Q: How does an antibody grip a small, largely helical surface where greasy side chains lie among acids, lysines and amides? The target is an acyl carrier protein from Hyphomicrobiales: MQLYDVVAGVLKIDPSDLCEQSNALNTPNWDSLRHIELMLAVETTFGANFSMAEMVSMQDLGDMRKLLEVKGVKFDDSEPIRLSA

The starting antibody Fv is: VH: EVQLVESGGVVVQPGGSLRLSCAASGFTFSRNLMSWVRQAPGKGLEWVSLISWNEGFAYYADSVKGRFTISRDNSKNSLYLQMSSLRAEDTALYYCASISLYTPEGIIYVMSVWGKGTTVTVSS VL: DIQMTQSPSSLSASVGDRVTITCQASQVIRYYLNWYQQKPGKAPKLLIYDASNLLTGVPSRFSGSGSGTDFTFTISSLQPEDIATYYCQQDNKTPFTFGPGTKVDIK

In silico complex, binder last:
Amino acid sequence: MQLYDVVAGVLKIDPSDLCEQSNALNTPNWDSLRHIELMLAVETTFGANFSMAEMVSMQDLGDMRKLLEVKGVKFDDSEPIRLSA
Amino acid sequence: EVQLVESGGVVVQPGGSLRLSCAASGFTFSRNLMSWVRQAPGKGLEWVSLISWNEGFAYYADSVKGRFTISRDNSKNSLYLQMSSLRAEDTALYYCASISLYTPEGIIYVMSVWGKGTTVTVSS
Amino acid sequence: DIQMTQSPSSLSASVGDRVTITCQASQVIRYYLNWYQQKPGKAPKLLIYDASNLLTGVPSRFSGSGSGTDFTFTISSLQPEDIATYYCQQDNKTPFTFGPGTKVDIK
């Protein structure tokens, strides 16, 4: 499962609209409730866990990807990473 | 250089109000979660409050909930704590702290940068 | 709220001694436990994050271990500059509670 697909599924948007700089201020439907929902969905999908400090501090998908990598999640080349919109 | 400078601590009477400020420099303030931590004279550390980078989340210790309000102004690189209904037990040195630590391996969300504190004394 | 306890509340040891401080959480916090050093008159300084990870620039005589609810902080060979109060702190759930502190002195 790719990161953009999980996040887009929670936000009910097209995953092609997401990039590494996507955050709650620049992405449709990304309010505080959906933020917690997408963090929990990412936990379940990638077998990771987040502290409350990590959940509320998270800003953009690039930071989320880096945190997941620190937690041992491996992202392969199949996901086209977009650096900006 | 990364720096946090608190100000606004004074002597106030019980029931009074006070606003603390914290000025940030040397880092991207708008990307950081900010926190207040206090220490009563001769006592340990007590976490008070935090606010997220975009103000979407704000949390408080039970001891201050309903009396203190955390806020930030990212255009001024400033964090605030509005205190009301002050009590003697609110007497403390108040620190502001930044939650983020950038490492070569990634980002870690811990209170890594602290100011030197500003003293609030609630006394009649 | 998650209550944090530390033991002992204070200790005195000689230079070169191994010092051990324990921290216990009232609920499972996994590995989300940080250790801070506070020298008299100074702001707290983060030493260890996520139970066992030493910050860059912190001397290797400091270490941490544990998970779940029981955590240990160790100074392998106490130095005069290690006189301070040491605090554990959890950031798994708000409020991000601190332990009461352990004061370390040289005898």
């Amino acid at each position: 499962m790719q990161l953009y697909d999980v996040v887009a599924g929670v936000l009910k948007i097209d995953p092609s609209d997401l990039c590494e700089q996507s955050n709650a201020l620049n992405t449709p439907n990304w309010d505080s409730l959906r933020h917690i929902e997408l963090m929990l969905a990412v936990e379940t999908t990638f077998g990771a866990n987040f502290s409350m400090a990590e959940m509320v501090s998270m800003q953009d998908l690039g930071d989320m990807r880096k945190l997941l990598e620190v937690k041992g999640v491996k992202f392969d080349d199949s996901e086209p990473i977009r650096l900006s919109a | 250089e990364v720096q946090l400078v608190e100000s606004g601590g004074v002597v106030v009477q019980p029931g009074g109000s006070l606003r603390l400020s914290c000025a940030a420099s040397g880092f991207t303030f708008s990307r950081n979660l900010m926190s207040w931590v206090r220490q009563a004279p001769g006592k340990g550390l007590e976490w008070v409050s935090l606010i997220s980078w975009n103000e979407g989340f704000a949390y408080y210790a039970d001891s201050v909930k309903g009396r203190f309000t955390i806020s930030r102004d990212n255009s001024k690189n400033s964090l605030y704590l509005q205190m009301s209904s002050l009590r003697a037990e609110d007497t403390a040195l108040y620190y502001c702290a930044s939650i983020s630590l950038y490492t070569p391996e990634g980002i870690i969300y811990v209170m890594s940068v602290w100011g030197k504190g500003t003293t609030v004394t609630v006394s009649s | 709220d998650i209550q944090m306890t530390q033991s002992p509340s204070s200790l005195s040891a000689s230079v070169g001694d191994r010092v051990t401080i324990t921290c216990q959480a009232s609920q499972v916090i996994r590995y989300y436990l940080n250790w801070y050093q506070q020298k008299p008159g100074k702001a707290p300084k983060l030493l260890i994050y996520d139970a066992s990870n030493l910050l860059t620039g912190v001397p290797s005589r400091f270490s941490g271990s544990g998970s779940g609810t029981d955590f240990t902080f160790t100074i392998s060979s106490l130095q005069p500059e290690d006189i301070a109060t040491y605090y554990c702190q959890q950031d798994n759930k708000t409020p991000f509670t601190f332990g009461p502190g352990t004061k370390v002195d040289i005898k």

A: It has to cover the nonpolar patches while giving the polar groups partners. Every structure and outcome here comes from computation, not measurement. HC and LC mark the antibody's heavy and light chains, each numbered sequentially, and residues without either label are the target's.

Q: What do HC T103Y and LC N92Y do?

A: The mutant outperforms the start in silico and becomes the working design. In CDR-L3, LC Y92 keeps the backbone hydrogen bond to M52 and adds packing against S51, plausibly through its broad ring. HC Y103, in CDR-H3, finds no steady partner, though nearby HC I107 now meets K66. Neither mutation can claim the gain alone.

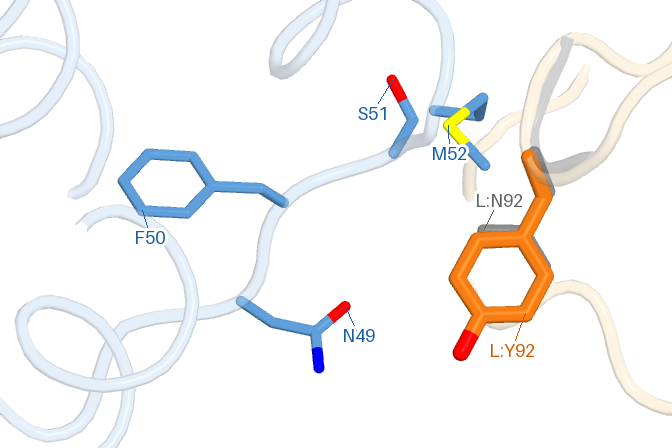
LC N92Y is shown beside the target's S51 and M52, with the old side chain gray, the new one orange and target residues blue. These views use one predicted model apiece and draw its polar contacts as dashes; some don't hold up in repeat predictions, and the text doesn't count them.

Q: And HC I99L with LC Y32R?

A: Binding is predicted to be far weaker, with no reliable pose. HC I99 in CDR-H3 only grazes S57, but LC Y32 in CDR-L1 lies against F50, S51 and E54 and hydrogen-bonds to E54, K71 and the N49 backbone. Losing that ring and hydroxyl is the likelier cause.

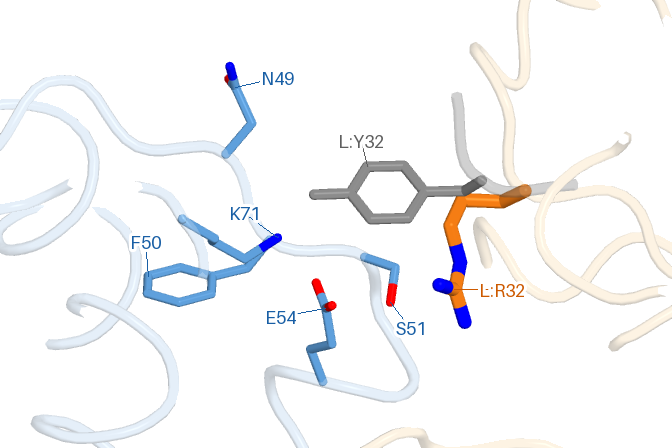
LC Y32R is shown with the target's N49, F50, S51, E54 and K71.

Q: What about HC R31Y with HC E105L?

A: This is far inferior by the score, and its placement is uncertain. In CDR-H1, HC R31 hydrogen-bonds to Q59 and forms salt bridges with D60 and D63, which neutral tyrosine cannot do. HC E105 in CDR-H3 merely brushes K66, E69 and V70.

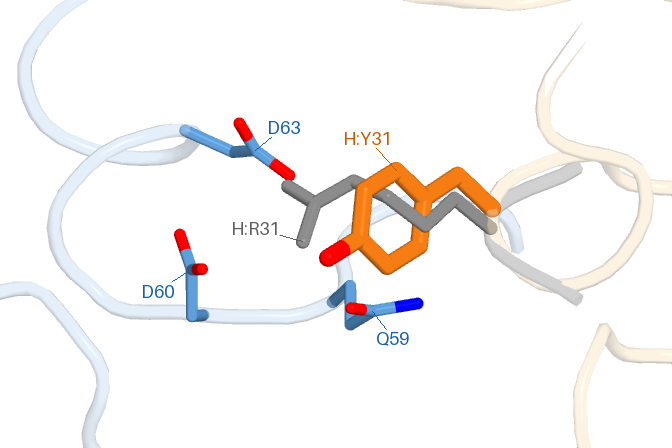
HC R31Y is overlaid on the earlier pose near the target's Q59, D60 and D63.

Q: Suppose HC R31Y comes with HC I99V?

A: That mutant also underperforms badly in silico and has no dependable pose. Valine trims a side chain that hardly reaches the target, so suspicion falls on the shared loss of arginine.

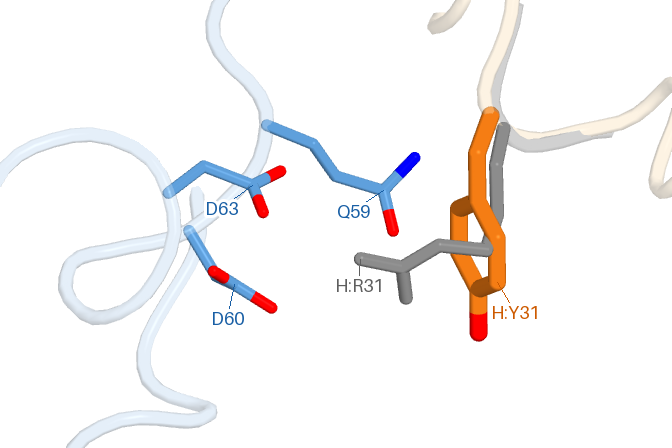
HC R31Y from this pairing is superimposed on the earlier pose by the target's Q59, D60 and D63.

Q: How do HC G56M and LC Y31E fare?

A: They are predicted to bind more tightly, and both enter the working design. In CDR-H2, HC G56 offers only a backbone hydrogen bond to S32, whereas methionine stretches across A24, D31, S32 and H35. The added coverage may outweigh losses in CDR-L1, where LC E31 gives up tyrosine's bond to K71 and LC Y32 lets go of E54.

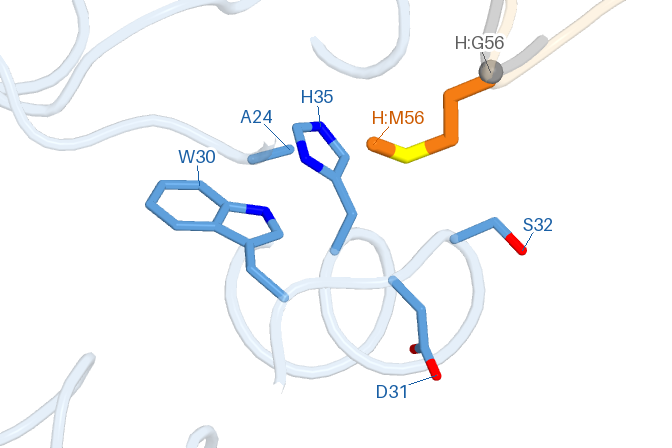
HC G56M is shown among the target's A24, D31, S32 and H35.

Q: What happens with HC L101V and LC T94R?

A: The pair is far inferior by the score. In CDR-H3, HC 101 loses a faint touch on Q59 and D63, while LC 94 in CDR-L3 skims M52 either way. HC Y109 leaves the target as HC Y103 settles onto it, but these shifts do not clearly explain so large a drop.

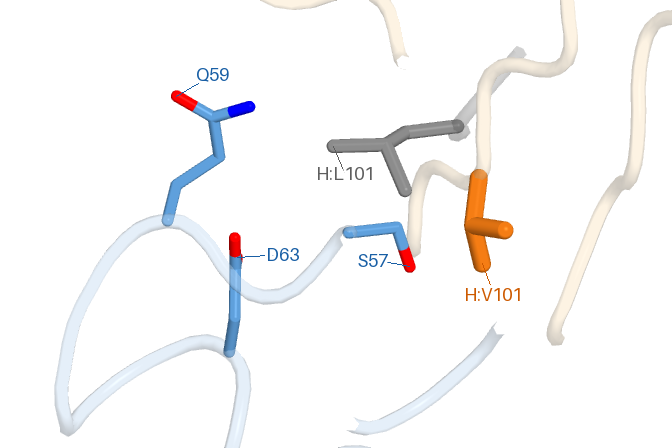
HC L101V is shown near the target's S57, Q59 and D63.

Q: And LC Y32H with LC D91Y?

A: Much weaker binding is predicted. The shorter LC H32 keeps only S51, losing F50 and the bonds to N49 and K71. In CDR-L3, LC Y91 still rests on A53 but lacks aspartate's backbone hydrogen bond to it, suggesting that the loop shifts. Either mutation could be responsible.

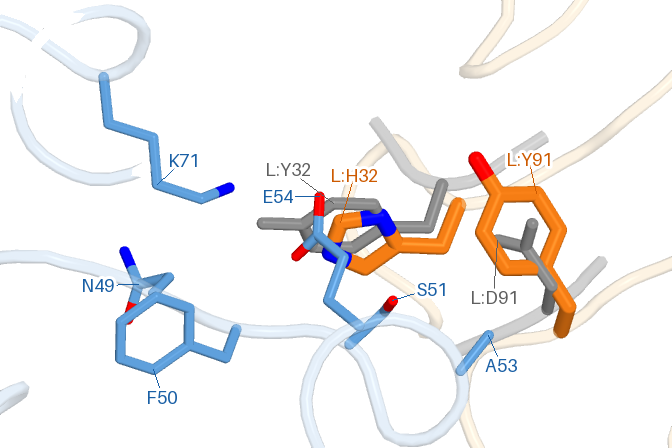
LC Y32H and LC D91Y are shown with the target's N49, F50, S51, A53 and K71.

Q: What comes of HC L33I with HC Y109L?

A: The score is about level, and the working design stays. In CDR-H1, HC I33 covers V56 and S57 as leucine does. In CDR-H3, HC L109 abandons tyrosine's contacts with E54, S57, M58 and L67, while HC Y103 picks up D63 and K66, perhaps compensating.

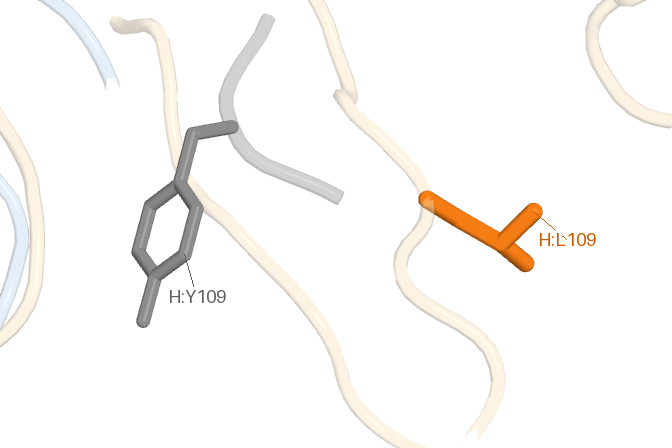
HC Y109L is shown with the old binder laid onto the new pose and no target residue close enough to draw.

Q: What about HC S52R and HC Y102R?

A: They underperform heavily in silico, leaving no trustworthy pose. HC S52 in CDR-H2 just reaches V56, and HC Y102 in CDR-H3 just reaches D63. Arginine might suit that acid, but beside valine it may be too bulky and charged.

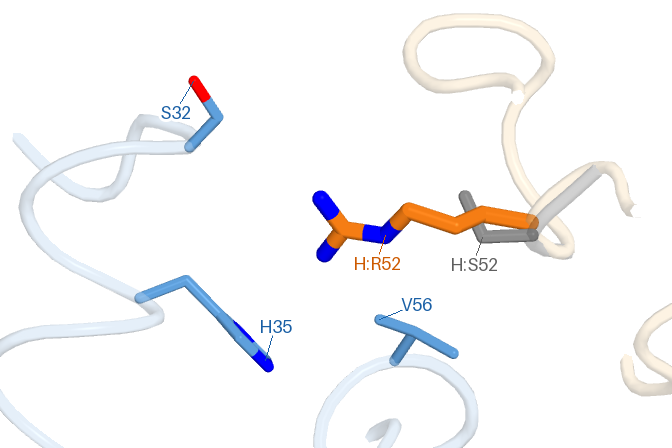
HC S52R is overlaid on the earlier pose near the target's S32, H35 and V56.

Q: And HC R31G with HC F57N?

A: This mutant is predicted to bind far more weakly and cannot be placed with confidence. Glycine removes the side chain that meets Q59 and D63. In CDR-H2, HC F57 covers S32, H35, I36 and V56, a partly greasy patch that small, polar asparagine probably fits poorly.

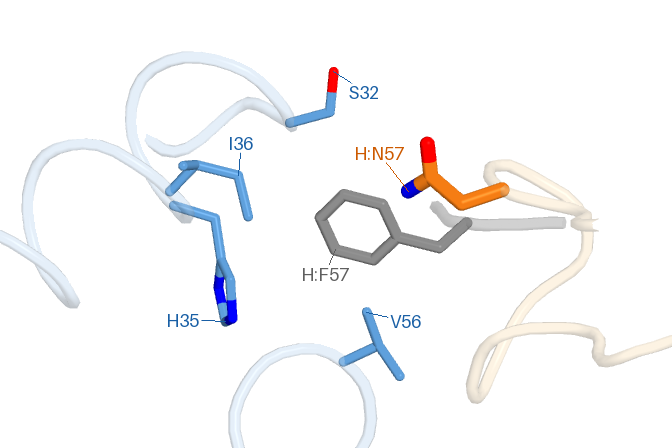
HC F57N is laid onto the earlier pose by the target's S32, H35, I36 and V56.

Q: How do HC I107M and LC Y92F compare?

A: They roughly tie in silico and are not kept. LC F92 retains the S51 packing and M52 backbone bond, so the hydroxyl seems dispensable. HC M107 trades contact with K66 for a glancing touch on V70.

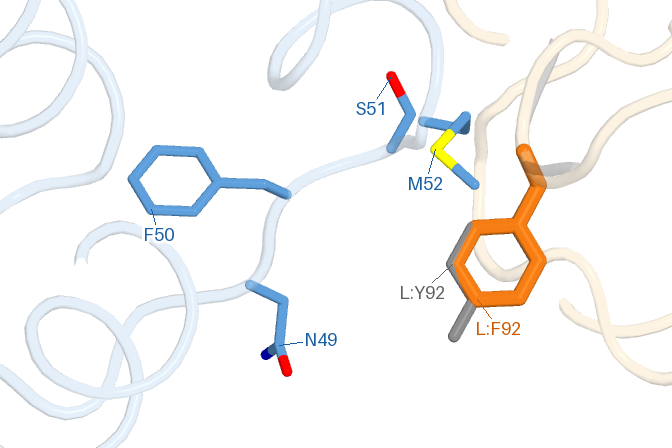
LC Y92F is shown beside the target's S51 and M52.

Q: What of HC Y109R with LC F96W?

A: The result is far inferior by the score, with no credible pose. Since HC 109 accepts leucine, losing its ring is an unlikely explanation, but a charge near M58 and L67 could hurt. So could a larger ring in CDR-L3, where LC F96 lies against M52 and A53.

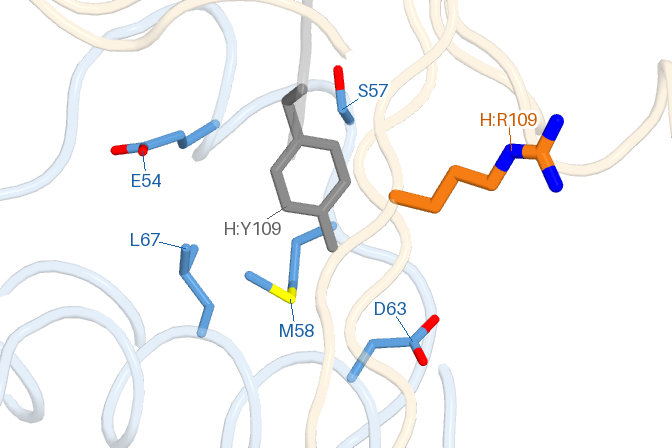
HC Y109R is superimposed on the earlier pose among the target's E54, S57, M58 and L67.

Q: And HC I99V with HC Y109F?

A: Predicted binding is essentially unchanged, so the working design stands. HC F109 reproduces tyrosine's packing, and HC V99 still grazes S57. Tolerance of valine here strengthens the case against HC R31Y in their earlier pairing.

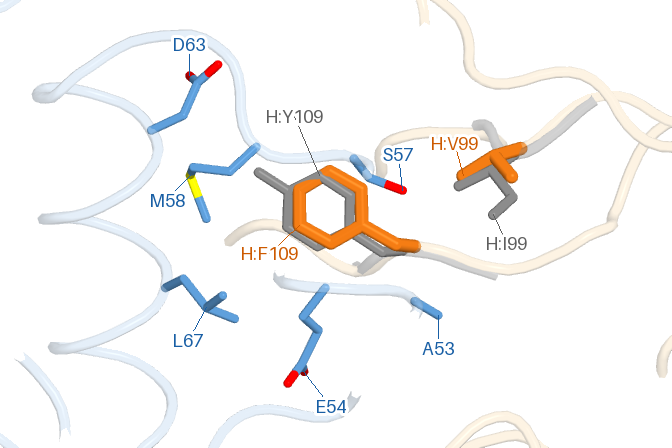
HC Y109F and HC I99V are shown with the target's E54, S57, M58 and L67.

Q: What does HC S52R do alongside HC E105I?

A: It underperforms by a wide margin in silico, without a settled pose. HC E105 only skims V70, so crowding by arginine near V56 is the more economical explanation, though that mutation never appears alone.

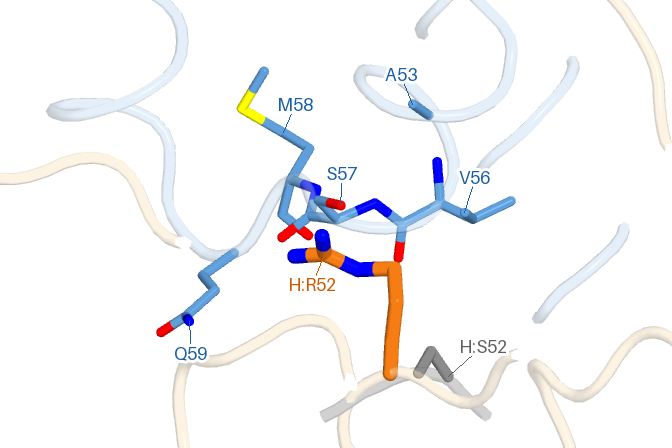
HC S52R is overlaid on the earlier pose near the target's A53, V56 and S57.

Q: How about HC P104E with LC R30N?

A: This mutant is superior by the score and becomes the working design. In CDR-H3, HC P104 has no steady partner, whereas glutamate forms a salt bridge with K66. In CDR-L1, LC N30 keeps the hydrogen bond to N49 with less packing. The new charge pair plausibly helps, but contacts also shift elsewhere, with HC S52 settling against V56 and HC L101 against E54.

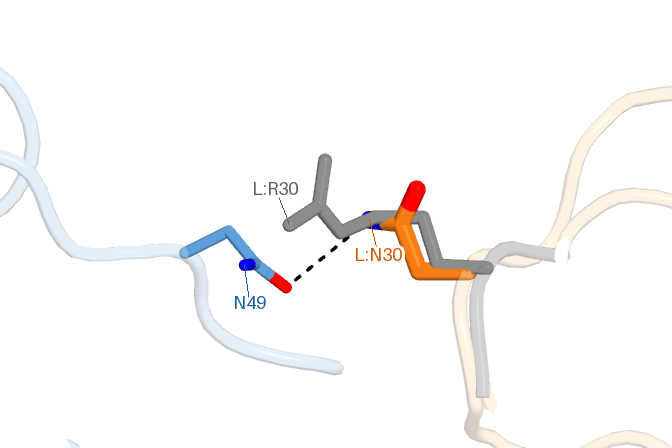
LC R30N is shown beside the target's N49.

Q: And HC R31K with HC M56L?

A: The two designs are about even by the score, and neither mutation is adopted. HC K31 preserves the positive charge, packing and backbone bond at Q59, though not the side-chain bond. HC L56 holds D31 and S32 but misses A24 and H35, at little apparent cost.

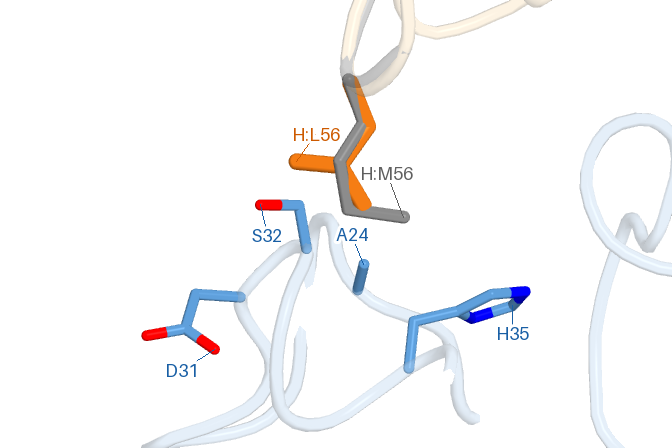
HC M56L is shown with the target's A24, D31, S32 and H35.

Q: What about LC Y32L with LC Y92W?

A: Binding is predicted to weaken greatly. LC W92 keeps tyrosine's contacts, but LC L32 retains only S51 and cannot hydrogen-bond to N49, E54 or K71. The bonds from LC N30 to N49 and LC D91 to A53 also vanish, suggesting that LC Y32 steadies its neighbors.

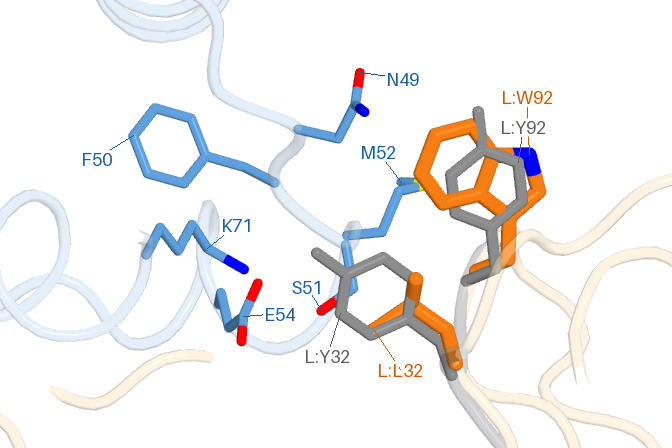
LC Y32L and LC Y92W are shown with the target's N49, S51, M52, E54 and K71.

Q: Which design is best overall?

A: The one carrying HC G56M, T103Y and P104E with LC R30N, Y31E and N92Y. It far outperforms the start in silico and has a confidently modelled interface, where HC Y103 now lies across D63, K66, L67 and V70. Its sequence is: VH: EVQLVESGGVVVQPGGSLRLSCAASGFTFSRNLMSWVRQAPGKGLEWVSLISWNEMFAYYADSVKGRFTISRDNSKNSLYLQMSSLRAEDTALYYCASISLYYEEGIIYVMSVWGKGTTVTVSS VL: DIQMTQSPSSLSASVGDRVTITCQASQVINEYLNWYQQKPGKAPKLLIYDASNLLTGVPSRFSGSGSGTDFTFTISSLQPEDIATYYCQQDYKTPFTFGPGTKVDIK

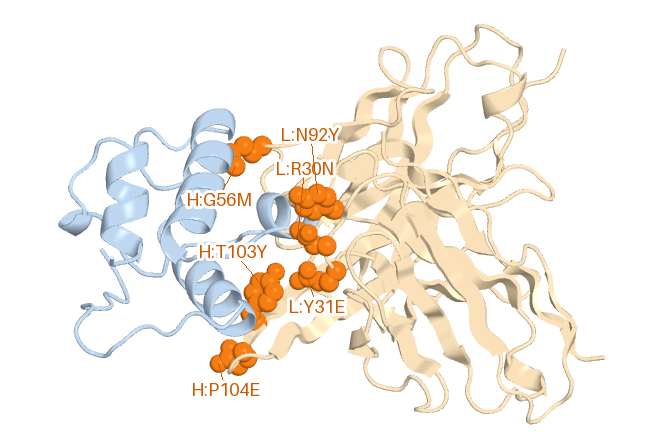
The final complex is shown with the target pale blue, the binder pale orange and side chains that differ from the start as orange spheres.

Q: What does this target want from a binder?

A: The predictions favor tyrosine at LC 32, combining packing with hydrogen bonds around N49, E54 and K71, and a long, positive side chain at HC 31 against Q59. They favor aromatic cover from HC 57 over I36 and V56 and from LC 92 over S51, with LC 91 and 92 bonding backbone to backbone with A53 and M52. Methionine or leucine suits HC 56, and an acid at HC 104 complements K66.

They disfavor mutants that replace LC Y32, strip the charge from HC 31, or put arginine at HC 52 or 109. Because the mutations come in pairs, each of these preferences remains an inference.